Biochemist: The target is a Rap1a immunity protein domain-containing protein from Hyphomicrobiales, possibly just one domain of it. The binder is an antibody Fv, with heavy (HC) and light (LC) chains each numbered sequentially.

Target: MTAGVVMEKMKPKELYSYVYGIVEGMAYARFRKDTVAAGAKTETGMTCIYNWFFSGNGKSYADITAAFRKYPEHGPPVIVAALIKKKCGE

Starting design: VH: EVQLLESGPGLVKPSQTLSLTCTVSGGSLSSFHTYSSWIRQHPGKGLEWIGYIFYSGTTNYNPSLKSRVAMSVDTSKNQFSLTLSSVTAADTAVYYCARFVSILSPTAIWGQGTLVTVSS VL: DIQMTQSPSSLSASVGDRVTIACRASQSIGFFLNWYQQKPGKAPKLLIYAGDYLDSGVPSRFSGSGSGTDFTLTISSVRPEDFATYFCQQGFYAPFTFGQGTKVDIK

Here is the predicted structure of the unmutated complex.
Amino acid sequence: MTAGVVMEKMKPKELYSYVYGIVEGMAYARFRKDTVAAGAKTETGMTCIYNWFFSGNGKSYADITAAFRKYPEHGPPVIVAALIKKKCGE
Amino acid sequence: EVQLLESGPGLVKPSQTLSLTCTVSGGSLSSFHTYSSWIRQHPGKGLEWIGYIFYSGTTNYNPSLKSRVAMSVDTSKNQFSLTLSSVTAADTAVYYCARFVSILSPTAIWGQGTLVTVSS
Amino acid sequence: DIQMTQSPSSLSASVGDRVTIACRASQSIGFFLNWYQQKPGKAPKLLIYAGDYLDSGVPSRFSGSGSGTDFTLTISSVRPEDFATYFCQQGFYAPFTFGQGTKVDIK
């Protein structure tokens, strides 16, 4: 689904749960990627992502949905990945 | 079943530092999704969020208290702690520790609370 | 800071009455609103999260409604065990502020 379809079709709490799942999955994937690359447990990238999304609770979610409106033809995971890259690097 | 218990002195003199510890049982402070929080309730008044500490040591404090508050985690003892410096009578309250996750996945577990009185 | 205002500050109700408590935010908080019940000498207990989701084990006579700035907690038929103070809390922006509370007396 594209970001525009998600914004049109999902109810507000359904959309939040969808975004939550994307962010949580990416946080864990970042932990696994960083740990494999370093050869040791490496949590800094995952911690940055969790702090970004959860520390304001509603603020980061509002930023994500604004990006979904701005780029309606892109996939939600692509948009979220770009925001994470901007905030927490690669 | 996760349980939280506050401990520390119930009486603190003005200008001193209030120190409290929360002991977690039945769960781990190392959970990636869990924030360890402090909230206080003034006599005859409402609840005030003090802040939280994430398992990594990252903190977020209420701006009204930020200059006087510090929090820490000791994962080996499954404990997290609060210090509040330069206390006055206005800091007299029941202090709660609590475990929270997110607004749509609430694990809102509170300790029983501990009264701290600031008095000469 | 987002100010949370509850009304009324107190009320009296007979067993079986419908009770409503209002909570208003000083700016939009979407659905990021929790309701708590607190009995004397006890910690607050979560009742409702995200505006209208009932926490596990909470009786179905409790319900939440609203979004944006205006929220309501409803007890459809008050029981003796519902005598308590009720608080709302926003979870939208830190600091995660609470309403001043509503005391419900059963008479």

Where is the site?

Structural biologist: On a mostly helical surface, spanning target Pro12 to Glu24 and Thr47 to Ala62, with Asn57 in a loop. Every structure and binding outcome here comes from computation rather than experiment. Each trial is compared with the baseline, the best design so far.

Biochemist: The first trial pairs HC p.His33Arg with HC p.Ile103Pro. What happens?

Structural biologist: His33 hydrogen-bonds to target Glu24 and Tyr50, and Ile103 rests on target Asn57. Predicted affinity increases, so both edits enter the baseline. Arg33 forms a salt bridge with Glu24 and lies against target Tyr50 and Phe54, while Pro103 meets target Tyr20 and Phe54. Charge pairing plausibly helps, though either edit could be responsible.

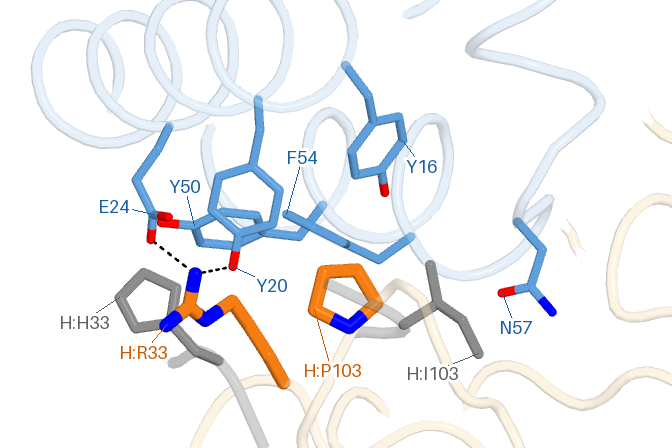
HC p.His33Arg and p.Ile103Pro near target Glu24, Tyr50 and Phe54, with old side chains gray, new ones orange and target residues blue. Here and below, any dashes link polar atoms that lie close in one sampled model; the text goes by what most predictions agree on, which may be fewer bonds.

Biochemist: What about HC p.Tyr52Pro with LC p.Phe32Ile?

Structural biologist: Tyr52 hydrogen-bonds to the backbone of target Ser55; Phe32 touches target Tyr16, Gly58 and Tyr61. Predicted affinity is far lower. No reliable binding pose emerges, so I can only suspect lost aromatic packing or a loop distorted by proline.

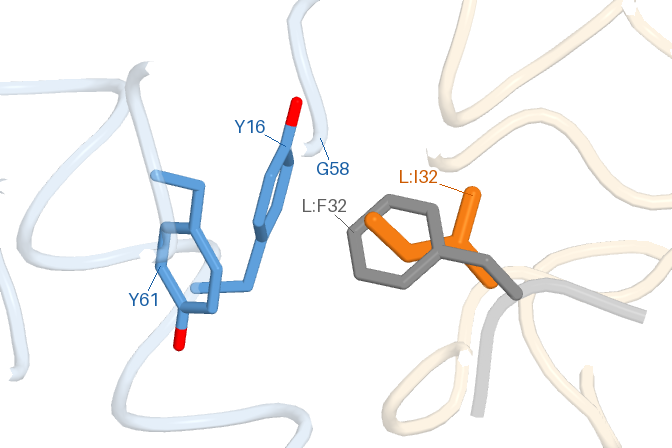
LC p.Phe32Ile beside target Tyr16, Gly58 and Tyr61.

Biochemist: And HC p.Tyr35Arg with LC p.Tyr93Leu?

Structural biologist: Tyr35 lies on target Phe54 and Ser55, hydrogen-bonding to their backbone, and Tyr93 leans on target Lys59. Predicted affinity is essentially unchanged, and the baseline stays. Arg35 still touches Phe54 and Leu93 still touches Lys59, which may be enough.

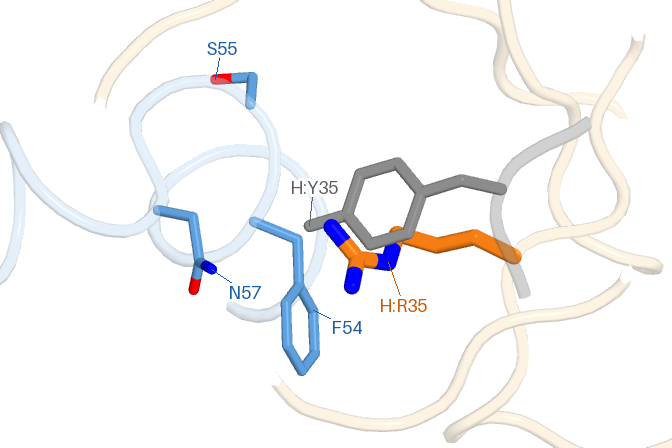
HC p.Tyr35Arg near target Phe54, Ser55 and Asn57.

Biochemist: How does HC p.Arg33Tyr fare alongside LC p.Phe92Glu?

Structural biologist: Arg33 pairs with target Glu24. Phe92 covers target Gly58 and Ala62, with main-chain hydrogen bonds to target Gly58 and Lys59. The predicted effect is strongly negative. The model finds no convincing pose; removing a positive charge and a packing ring together may be too much.

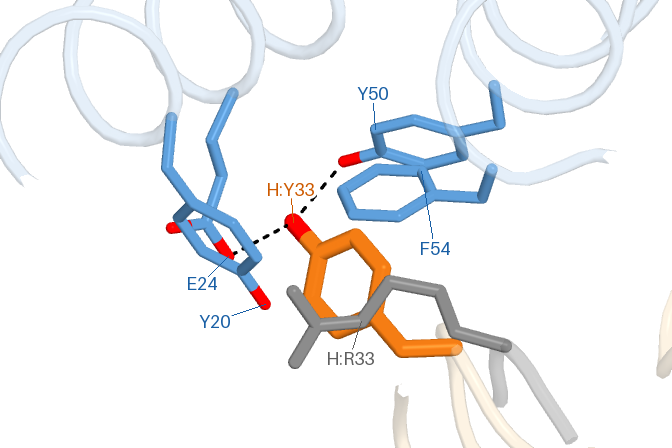
HC p.Arg33Tyr among target Tyr20, Glu24, Tyr50 and Phe54.

Biochemist: Take HC p.Tyr35Thr with HC p.Pro103Met.

Structural biologist: Tyr35 engages target Phe54 and Ser55, and Pro103 touches target Tyr20 and Phe54. The predicted effect is neutral, so neither edit is kept. Thr35 makes no lasting contact, and Met103 lies against target Asn57 instead. Both positions appear tolerant.

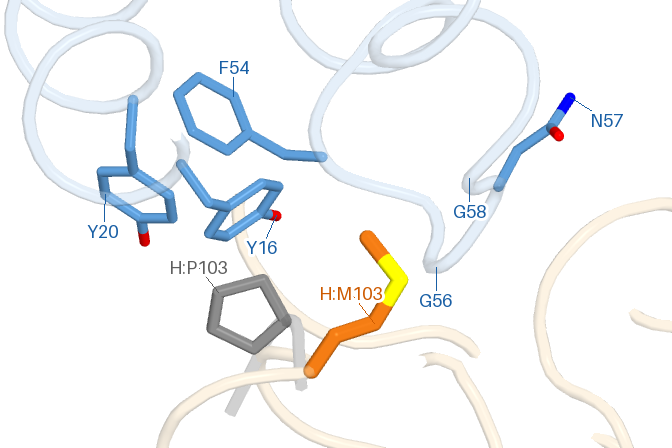
HC p.Pro103Met near target Tyr20, Phe54 and Asn57.

Biochemist: What do LC p.Tyr53Asp and LC p.Tyr93Asp do?

Structural biologist: The tyrosines rest against target Lys13 and Lys59, respectively. Predicted affinity is higher, and both edits are carried forward. Asp53 forms a salt bridge with Lys13, while Asp93 simply packs against Lys59. Negative charge probably suits these lysines, although the two contributions cannot be separated.

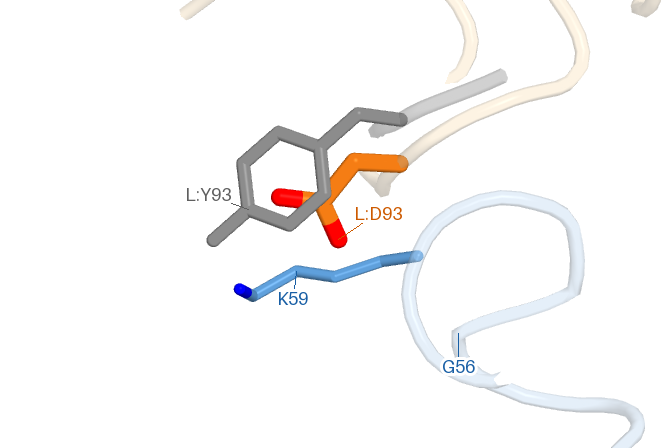
LC p.Tyr93Asp beside target Gly56 and Lys59.

Biochemist: Next, HC p.Ser36Trp with LC p.Gly91Phe?

Structural biologist: Ser36 has no persistent target contact, and Gly91 only grazes target Asn57 and Gly58. Predicted affinity holds level, leaving the baseline in place. Trp36 stays clear of the target and Phe91 merely brushes the same residues, so the added bulk seems to find little to grip.

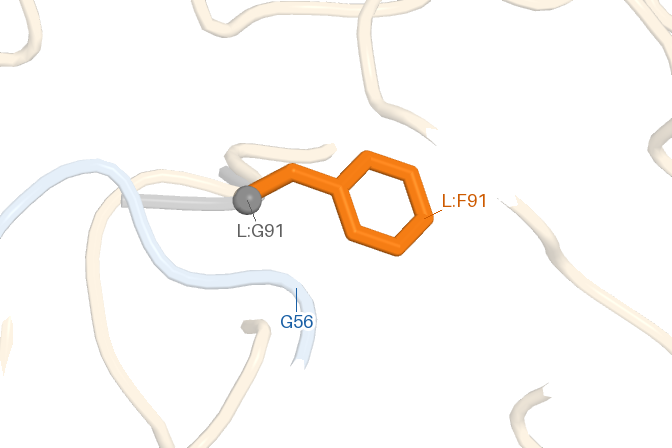
LC p.Gly91Phe near target Gly56.

Biochemist: And HC p.Tyr35Phe plus LC p.Phe92Gly?

Structural biologist: Tyr35 sits on target Phe54, while Phe92 covers target Gly58, Lys59 and Ala62. Predicted affinity decreases. Phe35 keeps its contact, but Gly92 retains only the main-chain hydrogen bond to Lys59. Given the earlier tolerance at HC 35, the missing LC ring is the likelier cause.

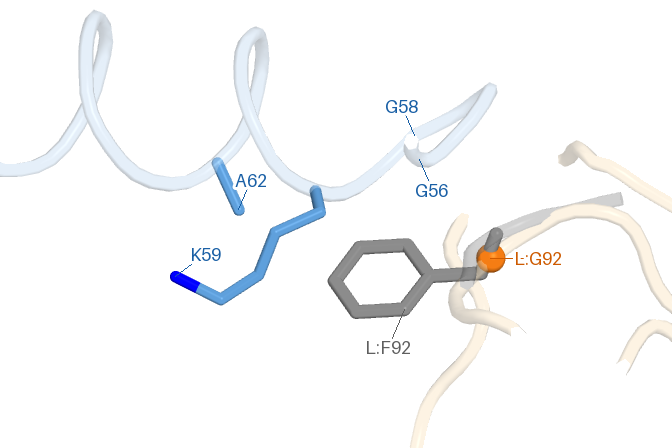
LC p.Phe92Gly beside target Gly58, Lys59 and Ala62.

Biochemist: What comes of HC p.Tyr52Leu with LC p.Phe32Leu?

Structural biologist: Tyr52 contacts target Ser55, and Phe32 spans target Tyr16, Asn57, Gly58 and Tyr61. The predicted effect is negative. Leu52 scarcely reaches Ser55, and Leu32 holds only Tyr16. Leucine is hydrophobic, but apparently lacks the reach and flat face of the rings.

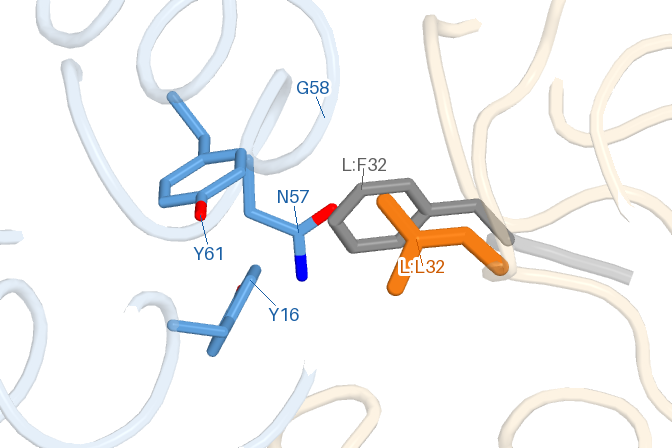
LC p.Phe32Leu near target Tyr16, Asn57, Gly58 and Tyr61.

Biochemist: Suppose HC p.Phe32Leu accompanies LC p.Gly91Phe.

Structural biologist: HC Phe32 lies against target Tyr50; Gly91 skims target Asn57 and Gly58. Predicted affinity is about the same, and the baseline stands. Leu32 loses steady contact and Phe91 adds little. HC Tyr55 now touches Tyr50, perhaps compensating.

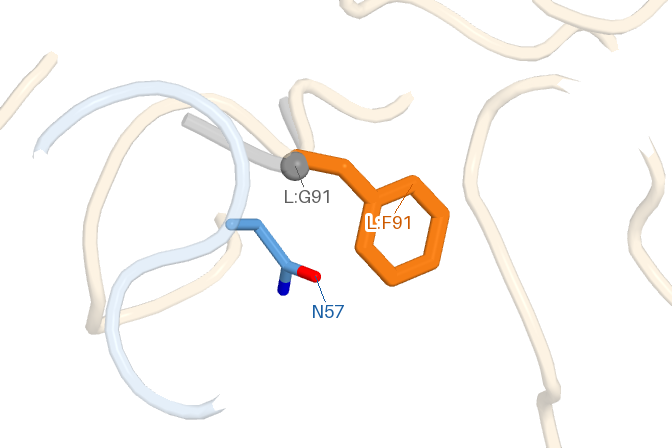
LC p.Gly91Phe beside target Asn57.

Biochemist: How about HC p.Arg33Trp and HC p.Asn60Ser?

Structural biologist: Arg33 pairs with target Glu24 and touches target Tyr50, whereas Asn60 only brushes target Ser55. Predicted affinity is lower. Trp33 keeps the Tyr50 contact but cannot form the salt bridge, and Ser60 is out of touch. The lost charge pair probably matters more.

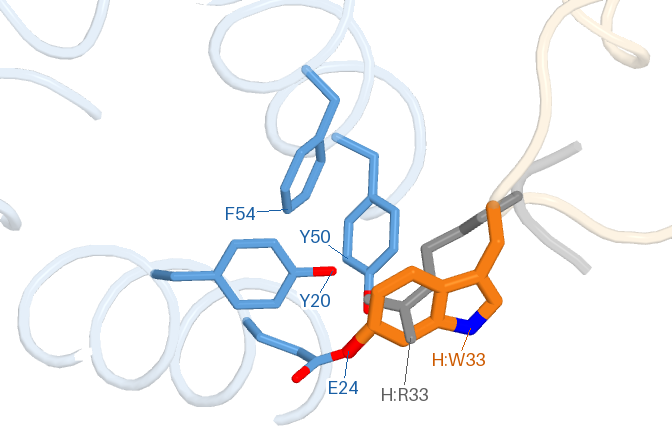
HC p.Arg33Trp among target Tyr20, Glu24, Tyr50 and Phe54.

Biochemist: What follows from LC p.Ala50Tyr with LC p.Phe92Ile?

Structural biologist: The backbone of Ala50 hydrogen-bonds to target Lys13, and Phe92 lies across target Gly58, Lys59 and Ala62. Here predicted affinity decreases. The new tyrosine preserves the backbone bond. Ile92 still touches Gly58 and hydrogen-bonds to Lys59, but loses Ala62 and its hydrogen bond to Gly58, suggesting a poorer fit than the ring.

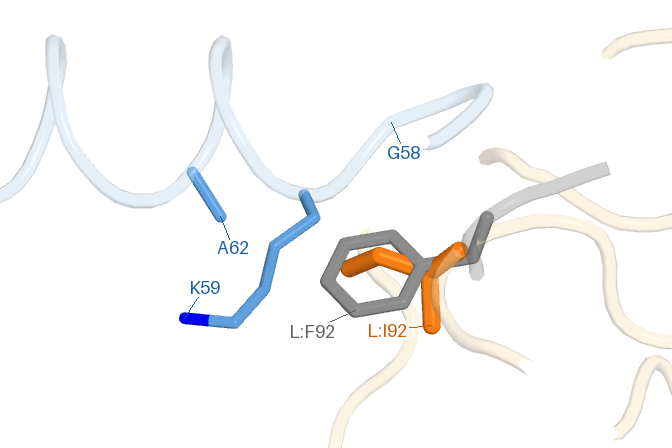
LC p.Phe92Ile beside target Gly58, Lys59 and Ala62.

Biochemist: Now HC p.Phe32Leu with LC p.Asp52Glu?

Structural biologist: HC Phe32 touches target Tyr50, and Asp52 forms a salt bridge with target Lys13. The pair has a negative predicted effect. Both interactions survive in the new residues, so the contacts do not explain the decline.

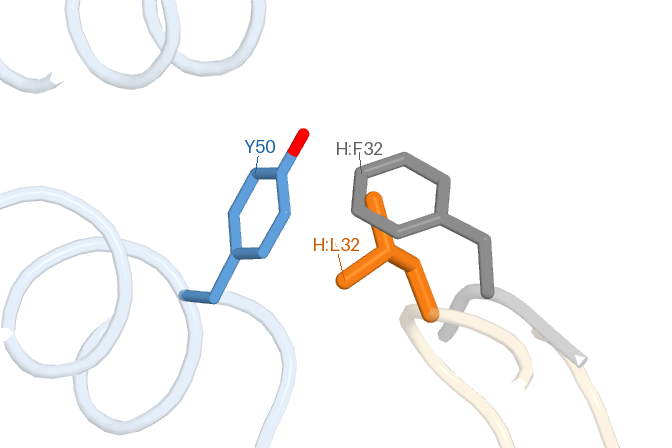
HC p.Phe32Leu next to target Tyr50.

Biochemist: And HC p.Phe54Leu with LC p.Asp52Glu?

Structural biologist: HC Phe54 rests on target Tyr50 and Asn51, while Asp52 pairs with target Lys13. Predicted affinity comes out lower. Glu52 keeps the salt bridge, but Leu54 misses Tyr50, and HC Thr58 loses its hydrogen bond to Asn51. Poorer packing may contribute, as may glutamate's extra length.

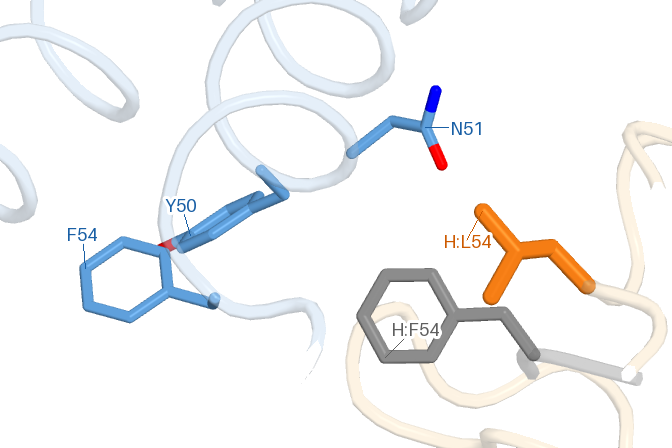
HC p.Phe54Leu near target Tyr50, Asn51 and Phe54.

Biochemist: What happens with LC p.Gly91Asp and LC p.Asp93Pro?

Structural biologist: Gly91 lightly touches target Asn57 and Gly58, and Asp93 sits against target Lys59. Predicted affinity decreases sharply. Asp91 makes no stable contact, Pro93 meets Asn57 instead of Lys59, and HC residues 52, 54 and 58 lose contacts. Proline may reshape the loop, or the new carboxylate may be poorly accommodated.

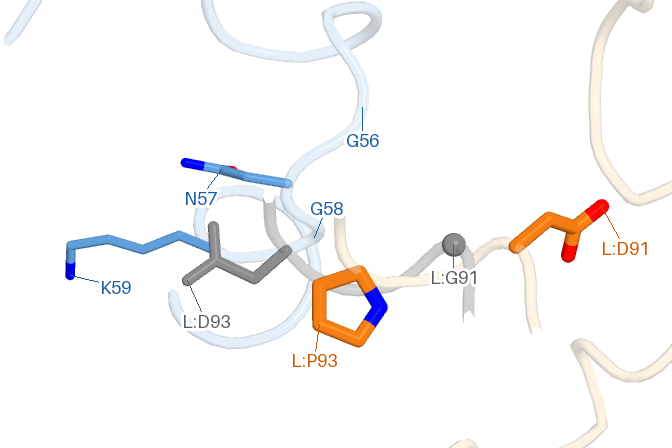
LC p.Asp93Pro and p.Gly91Asp near target Asn57, Gly58 and Lys59.

Biochemist: Consider HC p.Phe54Ile with LC p.Asp93Ile.

Structural biologist: HC Phe54 contacts target Tyr50 and Asn51; Asp93 contacts target Lys59. The predicted effect is negative. Ile54 hardly reaches Asn51 and misses Tyr50, while Ile93 stays on Lys59 without a complementary charge. Either loss could account for it.

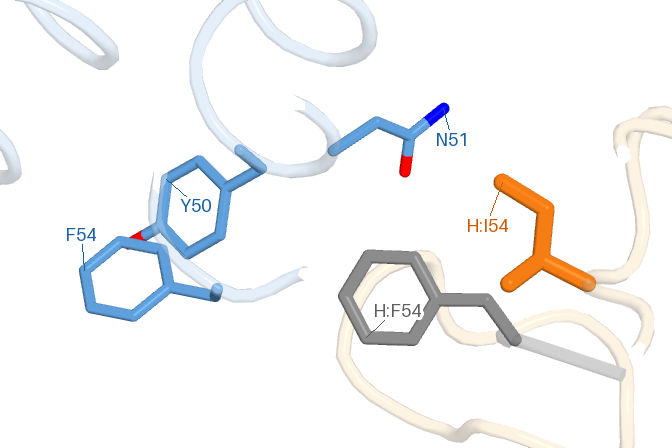
HC p.Phe54Ile near target Tyr50, Asn51 and Phe54.

Biochemist: What about HC p.Thr58Leu with LC p.Gly91Asn?

Structural biologist: Thr58 touches and hydrogen-bonds to target Asn51, and Gly91 grazes target Asn57 and Gly58. Predicted affinity increases, making this the baseline. Leu58 packs against Asn51 without the hydrogen bond, and the backbone of Asn91 hydrogen-bonds to Asn57. A better-seated LC loop or added leucine packing might explain it. HC Phe54 loses Tyr50 here too, so that contact seems dispensable.

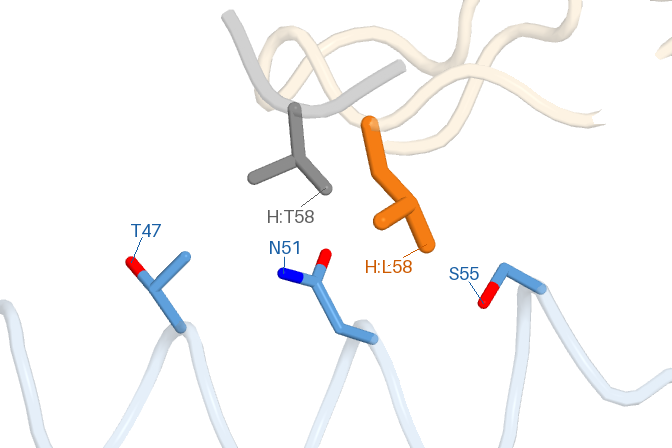
HC p.Thr58Leu near target Thr47, Asn51 and Ser55.

Biochemist: And HC p.Phe32Leu with HC p.Ser105Leu?

Structural biologist: HC Phe32 lies on target Tyr50, and Ser105 has no regular target contact. Predicted affinity is lower. Leu32 only skims Tyr50, and Leu105 gains nothing. HC Tyr55 again touches Tyr50, as it did when Leu32 was tolerated, so the contacts leave the cause uncertain.

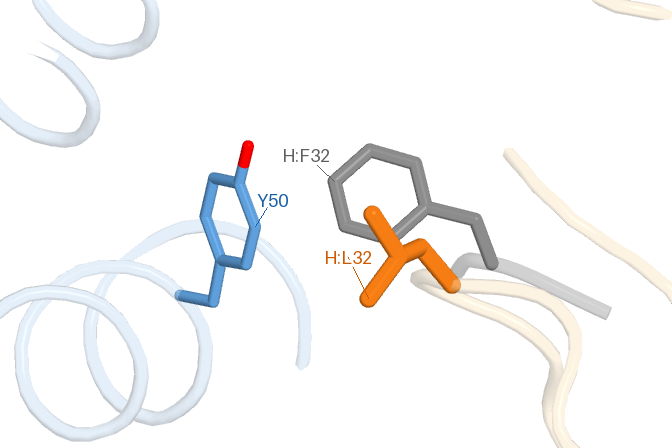
HC p.Phe32Leu beside target Tyr50.

Biochemist: Which design is best overall?

Structural biologist: The one carrying HC p.His33Arg, p.Thr58Leu and p.Ile103Pro, with LC p.Tyr53Asp, p.Gly91Asn and p.Tyr93Asp. Its predicted affinity is far higher than the starting design's, and its interface is modelled with confidence.

Final design: VH: EVQLLESGPGLVKPSQTLSLTCTVSGGSLSSFRTYSSWIRQHPGKGLEWIGYIFYSGLTNYNPSLKSRVAMSVDTSKNQFSLTLSSVTAADTAVYYCARFVSPLSPTAIWGQGTLVTVSS VL: DIQMTQSPSSLSASVGDRVTIACRASQSIGFFLNWYQQKPGKAPKLLIYAGDDLDSGVPSRFSGSGSGTDFTLTISSVRPEDFATYFCQQNFDAPFTFGQGTKVDIK

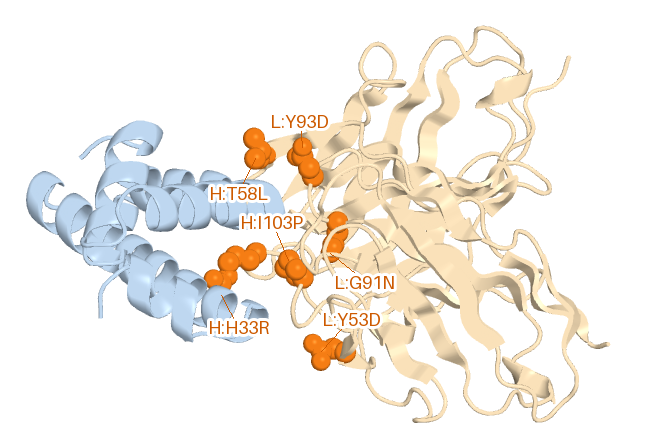
The whole final complex, with the target pale blue, the binder pale orange and side chains that differ from the start as orange spheres.

Biochemist: So what does this target want from a binder?

Structural biologist: The predictions favor complementary charges around aromatic packing, with the caution that edits always come in pairs. Arginine at HC 33 pairs with target Glu24 and, in the final model, hydrogen-bonds to target Tyr20. Aspartates at LC 52 and 53 engage target Lys13, and another at LC 93 lies against target Lys59.

Rings are favored at LC 32, against target Tyr16 and Tyr61; at LC 92, over target Gly58 to Ala62; and at HC 52 and 54, along target Asn51 to Ser55. Phenylalanine is also the safer choice at HC 32, facing target Tyr50. Leucine at HC 58 and asparagine at LC 91 together suit target Asn51 and Asn57, while HC 35 and 103 accept varied side chains.

The predictions argue against trading HC Arg33 for an aromatic, replacing those rings with smaller or charged side chains, or lengthening LC Asp52. Proline at HC 52 or LC 93 appears only in designs with large predicted losses, and extra bulk that never reaches the target shows no predicted benefit.